# A minibinder against a Diphyllobothriidae lipocalin-like protein

A phenylalanine on one of the target's helices is the landmark of this site, with side chains from two binder helices gathered around its ring. The target is a lipocalin/cytosolic fatty-acid binding domain-containing protein from Diphyllobothriidae, and the binder has 66 residues. Every structure and every effect on binding described here comes from computation, not from experiment.

Target sequence: MDKFIGTWKLENNENFVDYLNRLGAPALVSKFVNRQPVKVYIRQEGDEYIIESVTAAIKITTNFKLDETFEEPIMGESTAKNKSLIRLENGVLHYRQRGKKPREKKEQESNSTWSVDGDRLNVVS

Starting binder: GVRFRRVDDDDEDDEEEERRALEEERRVKRSMSPADLRRAAEAFASLPPNNPGVKPFYYFFTLPPN

The two are predicted to dock like this:
Amino acid sequence: MDKFIGTWKLENNENFVDYLNRLGAPALVSKFVNRQPVKVYIRQEGDEYIIESVTAAIKITTNFKLDETFEEPIMGESTAKNKSLIRLENGVLHYRQRGKKPREKKEQESNSTWSVDGDRLNVVS
Amino acid sequence: GVRFRRVDDDDEDDEEEERRALEEERRVKRSMSPADLRRAAEAFASLPPNNPGVKPFYYFFTLPPN
Repeated sequence: MDKFIGTWKLENNENFVDYLNRLGAPALVSKFVNRQPVKVYIRQEGDEYIIESVTAAIKITTNFKLDETFEEPIMGESTAKNKSLIRLENGVLHYRQRGKKPREKKEQESNSTWSVDGDRLNVVS
Repeated sequence: GVRFRRVDDDDEDDEEEERRALEEERRVKRSMSPADLRRAAEAFASLPPNNPGVKPFYYFFTLPPN
């Protein structure tokens, strides 16, 4: 986890703008998102870790312990929560989210990997 | 995927940048129709939910304007 501790600033990504446009976001929104500074703060308090995603108006905080499931909100749902798990394997964080939206019959799973290479943090889904 | 670079959290330029970013957020939100706000929120909700670079924006577009 030591490699992940610190302050991280989102780098601009023109491919992300194109991706948001394909998902139906207005062009104004995708350009705005690409211009807004986003920081991620990662810290440790005892055996608990904190990831904060921060823009000028909004701070989203995730508290967790490695290898222990925790609940977090599902975007787009007010009543359902994901069961999430974060594990560290060979210096890579594996972030698994499982949840079921009320209108869906099947539980969905999303996975991402977080890796540090020098002064860069890469998040890949 | 998304990429971040390591930075210092006490940079004076960050304070000015934050002020400009807040002004831009207010301006953009005022210019959007309710339909545009809904389209934005739906686009973000369809992304992988553990993406730290986009998660705040979903909540930004779903909050009431001030």

That landmark is target Phe32. The binder's first helix runs past it, the second covers target Leu20 and Leu23, and the third reaches from Phe32 to Ile60 and Met75. The binder's N-terminal strand pairs with target strands on either side. Each variant is compared with the template, the best design so far, and substitutions always refer to the binder.

## The N-terminal strand and its partners

Checked in silico, F4M/E24D looks like a wash. Methionine keeps the contacts binder Phe4 makes with target Trp8, Leu10, Val40 and Leu121, suggesting that this spot does not need a ring. On the first helix, Asp24 preserves the salt bridge to target Arg35. The template stays.

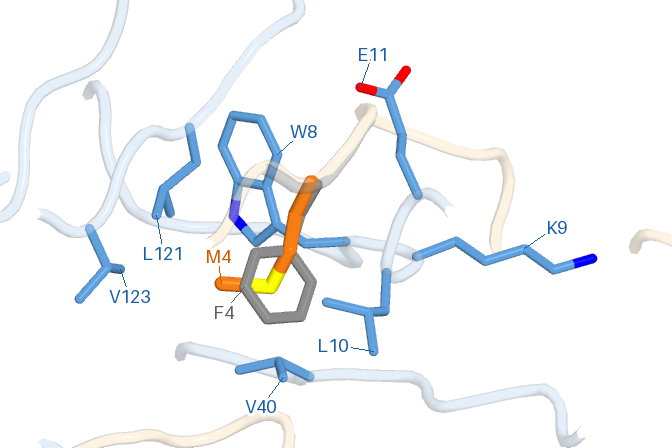
F4M beside target Trp8, Leu10, Val40 and Leu121, with the old side chain gray, the new one orange and target residues blue. Throughout, dashed lines are the polar contacts of just the one model drawn; the text follows the consensus of the predictions, so the two can differ.

The predicted affinity of V7K/D9Y comes out even with the template's. In the loop after the strand, binder Lys7 keeps the backbone hydrogen bond to target Thr7 but trades valine's packing for a like charge near Lys9. Binder Tyr9 finds no lasting partner. Neither is kept.

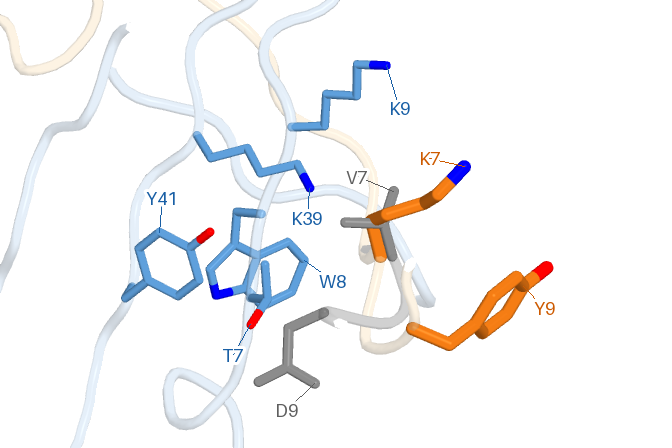
V7K/D9Y with target Thr7, Lys9, Lys39 and Tyr41.

The computed outcome for R6Q/P49V is flat for binding. Binder Gln6 gives up arginine's salt bridge to target Asp119 but retains the backbone pairing, which may be what matters here. In the loop before the third helix, Val49 touches target Met75 instead of Gln97 and Ser110. The template is unchanged.

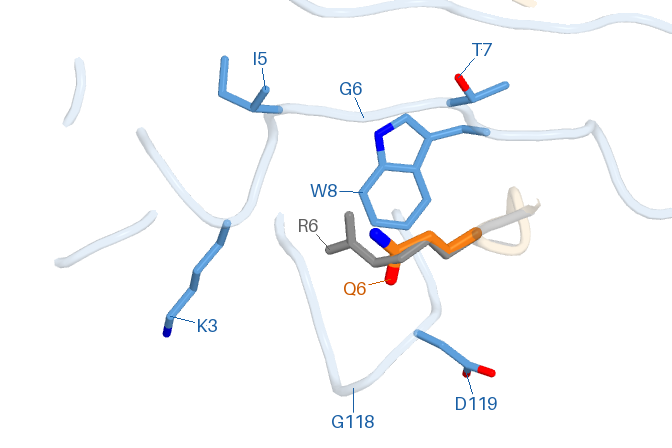
R6Q with target Lys3, Ile5, Trp8 and Asp119.

By the model's reckoning, F4L/G53Q is a stronger binder than the template. Leucine meets the same target residues as phenylalanine. On the third helix, Gln53 packs against target Leu10 and Phe16, where glycine makes almost no contact. Filling that space is the likelier source of the gain, though the pair is not separated. This becomes the template.

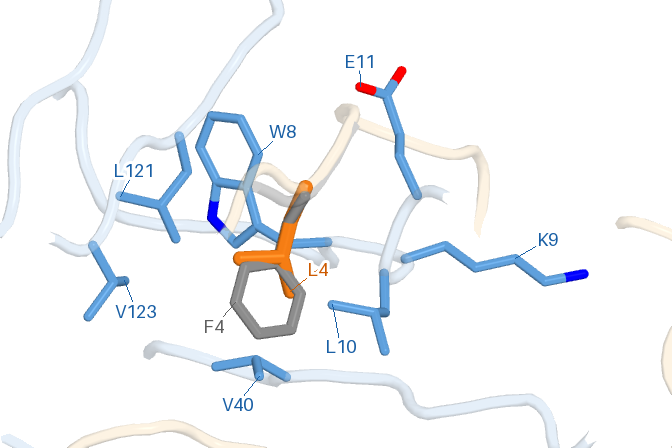
F4L among target Trp8, Leu10, Val40 and Leu121.

With L4T/L47Q, predicted binding weakens sharply. Binder Thr4 still pairs with target Leu121 but no longer reaches Val40. Gln47, just after the second helix, hydrogen-bonds to target Tyr19 and loses leucine's contact with Phe16. Both put polar groups against hydrophobic surface, and either could account for the drop. Both leucines stay.

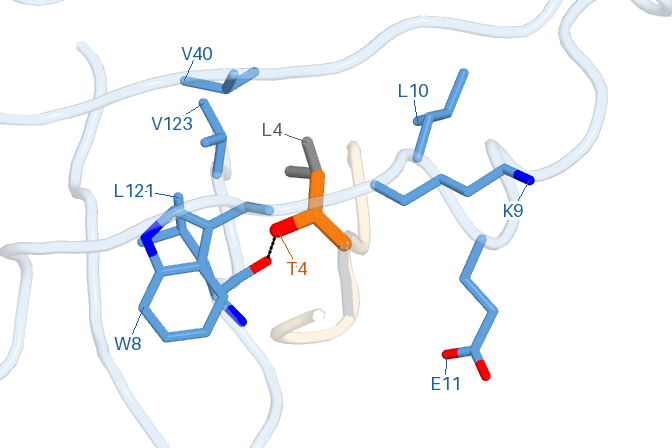
L4T with target Trp8, Leu10, Val40 and Leu121.

Under V2I/N50F, the interface is expected to become neither stronger nor weaker. Binder Ile2 keeps the backbone pairing with target Val123. Phe50 exchanges asparagine's hydrogen bonds to target Tyr95, Gln97 and Ser112 for packing on Ser112, Val123 and Ser125, apparently a fair trade in this setting. Neither is adopted.

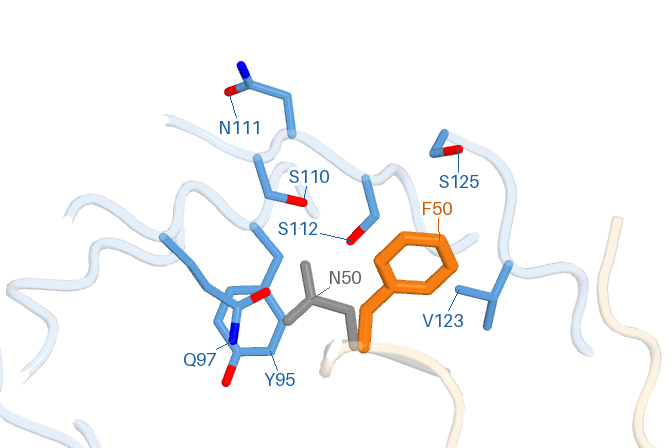
N50F with target Tyr95, Gln97, Ser112, Val123 and Ser125.

R3A/A45S also looks like a wash in silico. Binder Ala3 loses the salt bridge to target Glu11 but escapes the like charge of Arg120, and binder Arg5 takes over the bridge. Position 45, on the second helix, only grazes target Met75 either way. The template stands.

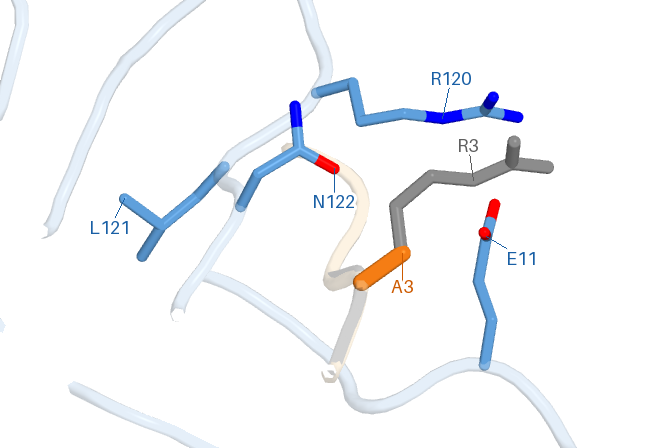
R3A near target Glu11 and Arg120.

## The helices and their flanking contacts

Set against the template, R39E/P56S comes out behind in predicted affinity. Binder Arg39 hydrogen-bonds to the backbone of target Gly24 and rests on Pro26, while glutamate does neither. Binder Pro56 sits against target Ser53, Thr55, Ile58 and Ile60, which serine hardly reaches. Either loss could be responsible, and the variant is dropped.

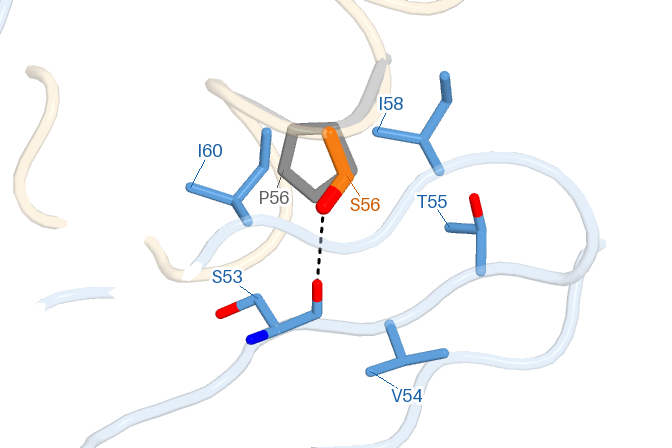
P56S facing target Ser53, Thr55, Ile58 and Ile60.

For A21P/S46L, the computed outcome is negative for binding. The contacts at these positions do not explain it: binder Pro21 still touches target Pro37, and Leu46 gains packing on Leu23. Proline lacks an amide hydrogen, so it may strain the first helix. The template is retained.

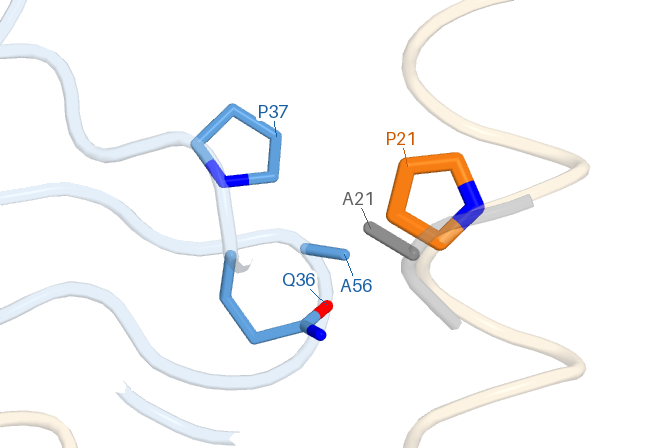
A21P beside target Gln36, Pro37 and Ala56.

The model reckons R3V/E24F a weaker binder than the template. Binder Val3 loses the salt bridge to target Glu11, but so does the tolerated alanine. Suspicion therefore leans toward Phe24, which packs on target Phe32 and Arg35 yet cannot complement the arginine's charge as glutamate or aspartate can. Neither is carried forward.

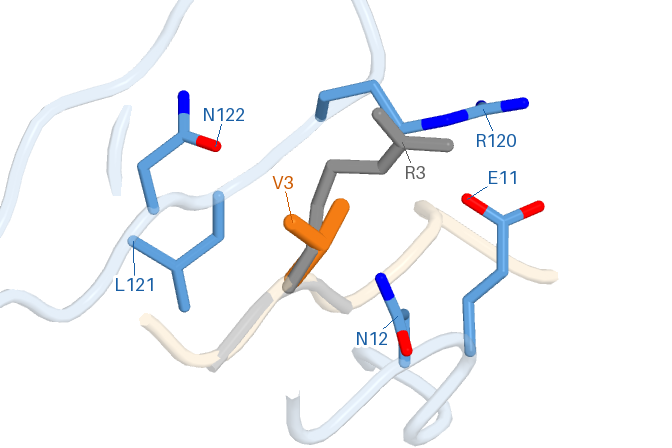
R3V with target Glu11, Asn12 and Arg120.

With R5I/K55Y, modelled binding falls steeply. Binder Ile5 keeps arginine's backbone pairing and packing. On the third helix, Tyr55 still lies on target Ile60 and Met75 and gains a hydrogen bond to the Pro73 backbone, but lysine's salt bridge to Glu72 is gone. That is the most obvious loss, and the variant is discarded.

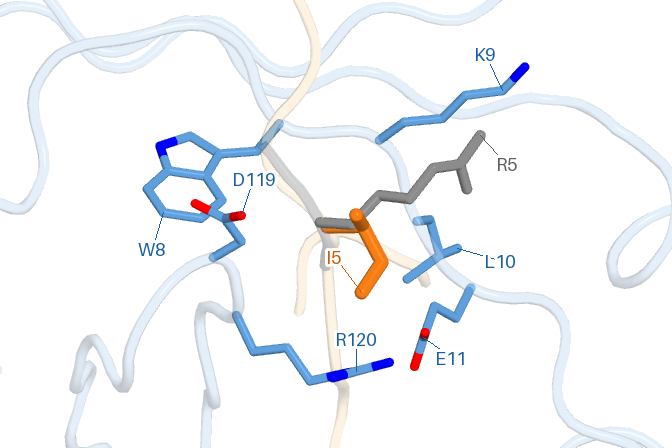
R5I with target Lys9, Glu11 and Arg120.

Under V54W/K55Q, the interface is predicted to become much weaker. Binder Trp54 contacts target Phe16 instead of Met75, while Gln55 loses both Ile60 and the Glu72 salt bridge. The bulky tryptophan may contribute, but two large drops that share the loss of Lys55 point toward its charge pair. The template keeps Val54 and Lys55.

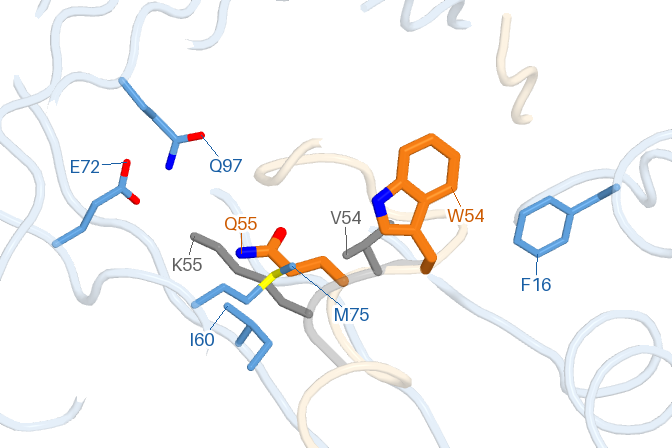
V54W/K55Q with target Phe16, Ile60, Glu72 and Met75.

## The loop before the third helix

Checked in silico, E42D/N51Y looks like an upgrade. Binder position 42 has no settled target contact before or after. Asn51 merely brushes target Phe16, whereas tyrosine lies along Val123, Val124 and Ser125, so the ring's added surface is the probable cause. Both substitutions enter the template.

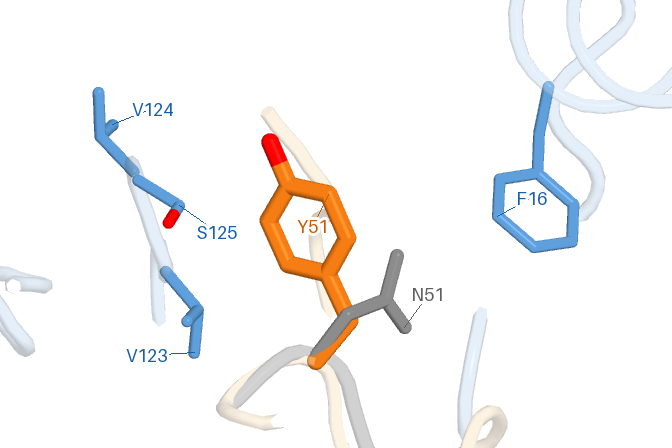
N51Y with target Phe16, Val123, Val124 and Ser125.

The predicted affinity of E25L/N50F falls behind that of the new template. On the first helix, binder Leu25 touches only target Gln36, losing glutamate's packing on Phe32 and its hydrogen bonds to Gln36 and the Ala57 backbone. Phe50 again swaps hydrogen bonds for packing. Its earlier tolerance implicates Leu25, although Phe50 now has Tyr51 as a neighbor and may behave differently. Neither is kept.

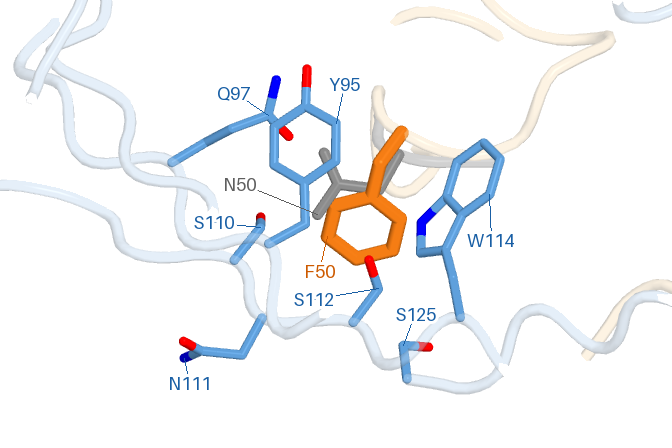
N50F with target Tyr95, Gln97, Ser110, Ser112 and Ser125.

Computed against the template, P48Y/Y51L is negative for binding. Binder Tyr48 adds a contact with target Ser110, but Leu51 scarcely reaches Val123 and Ser125. This fits the idea that position 51 needs a large ring, though removing proline could also loosen the loop. Pro48 and Tyr51 remain.

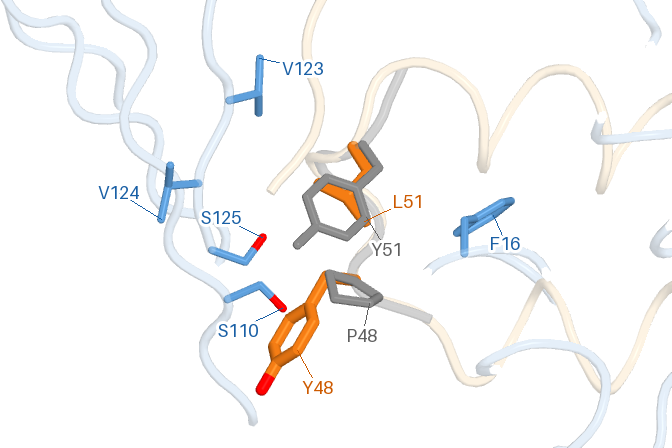
P48Y/Y51L with target Ser110, Val123, Val124 and Ser125.

## The first helix and the end of the strand

By the model's reckoning, V7I/E25M binds more strongly than the template. Binder Ile7 extends valine's packing to target Lys39. Met25 gives up glutamate's hydrogen bonds but spreads across target Phe32, Gln36, Thr55, Ala56 and Ala57. Leucine does not make that spread, so a long, flexible chain seems to count for more than hydrophobicity alone. This becomes the template.

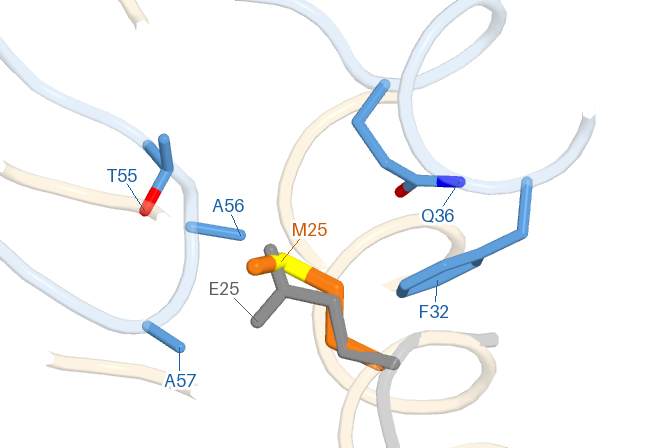
E25M against target Phe32, Gln36, Thr55, Ala56 and Ala57.

With R6D/I7V, predicted binding holds steady. Binder Asp6 keeps its backbone pairing with target Asp119 despite the like charge, again suggesting that arginine's salt bridge is dispensable. Val7 lets go of target Lys39 at no evident cost, which points to Met25 as the main source of the preceding gain. The template is unchanged.

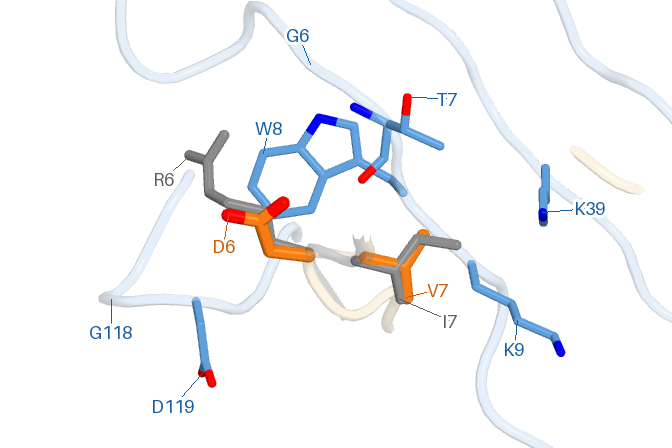
R6D/I7V with target Thr7, Trp8, Lys9, Lys39 and Asp119.

## What the target wants

The best design carries F4L/V7I/E25M/E42D/N51Y/G53Q. It is predicted to bind far better than the starting design, and its interface is modelled with confidence.

Final binder: GVRLRRIDDDDEDDEEEERRALEEMRRVKRSMSPADLRRAADAFASLPPNYPQVKPFYYFFTLPPN

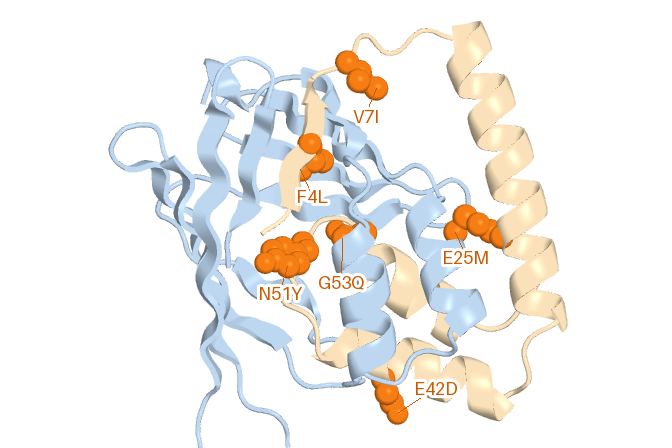
The whole final complex, with the target pale blue, the binder pale orange and side chains that differ from the start as orange spheres.

Since substitutions come in pairs, individual preferences are inferences. Along the binder's strand, the predictions favor intact backbone pairing and a sizeable hydrophobic residue at position 4, reaching target Val40. The arginines at 3 and 6 appear replaceable.

The predicted gains accompany side chains that cover more target surface: Gln53 against target Leu10 and Phe16, Tyr51 along target Val123 to Ser125, and Met25 between target Phe32 and Ala57. The predictions also favor keeping binder Lys55 opposite target Glu72, an acid at 24 near target Arg35, Leu47 on target Phe16 and Tyr19, and Arg39 and Pro56 in place. Binder Phe44, Phe57, Phe60 and Phe61 cover the target's hydrophobic helical face in the model but are untested.

They disfavor removing the charge at 55, putting polar residues at 4 and 47 together, introducing proline within the first helix, and using leucine at 25 or 51, where it makes less contact than methionine or tyrosine.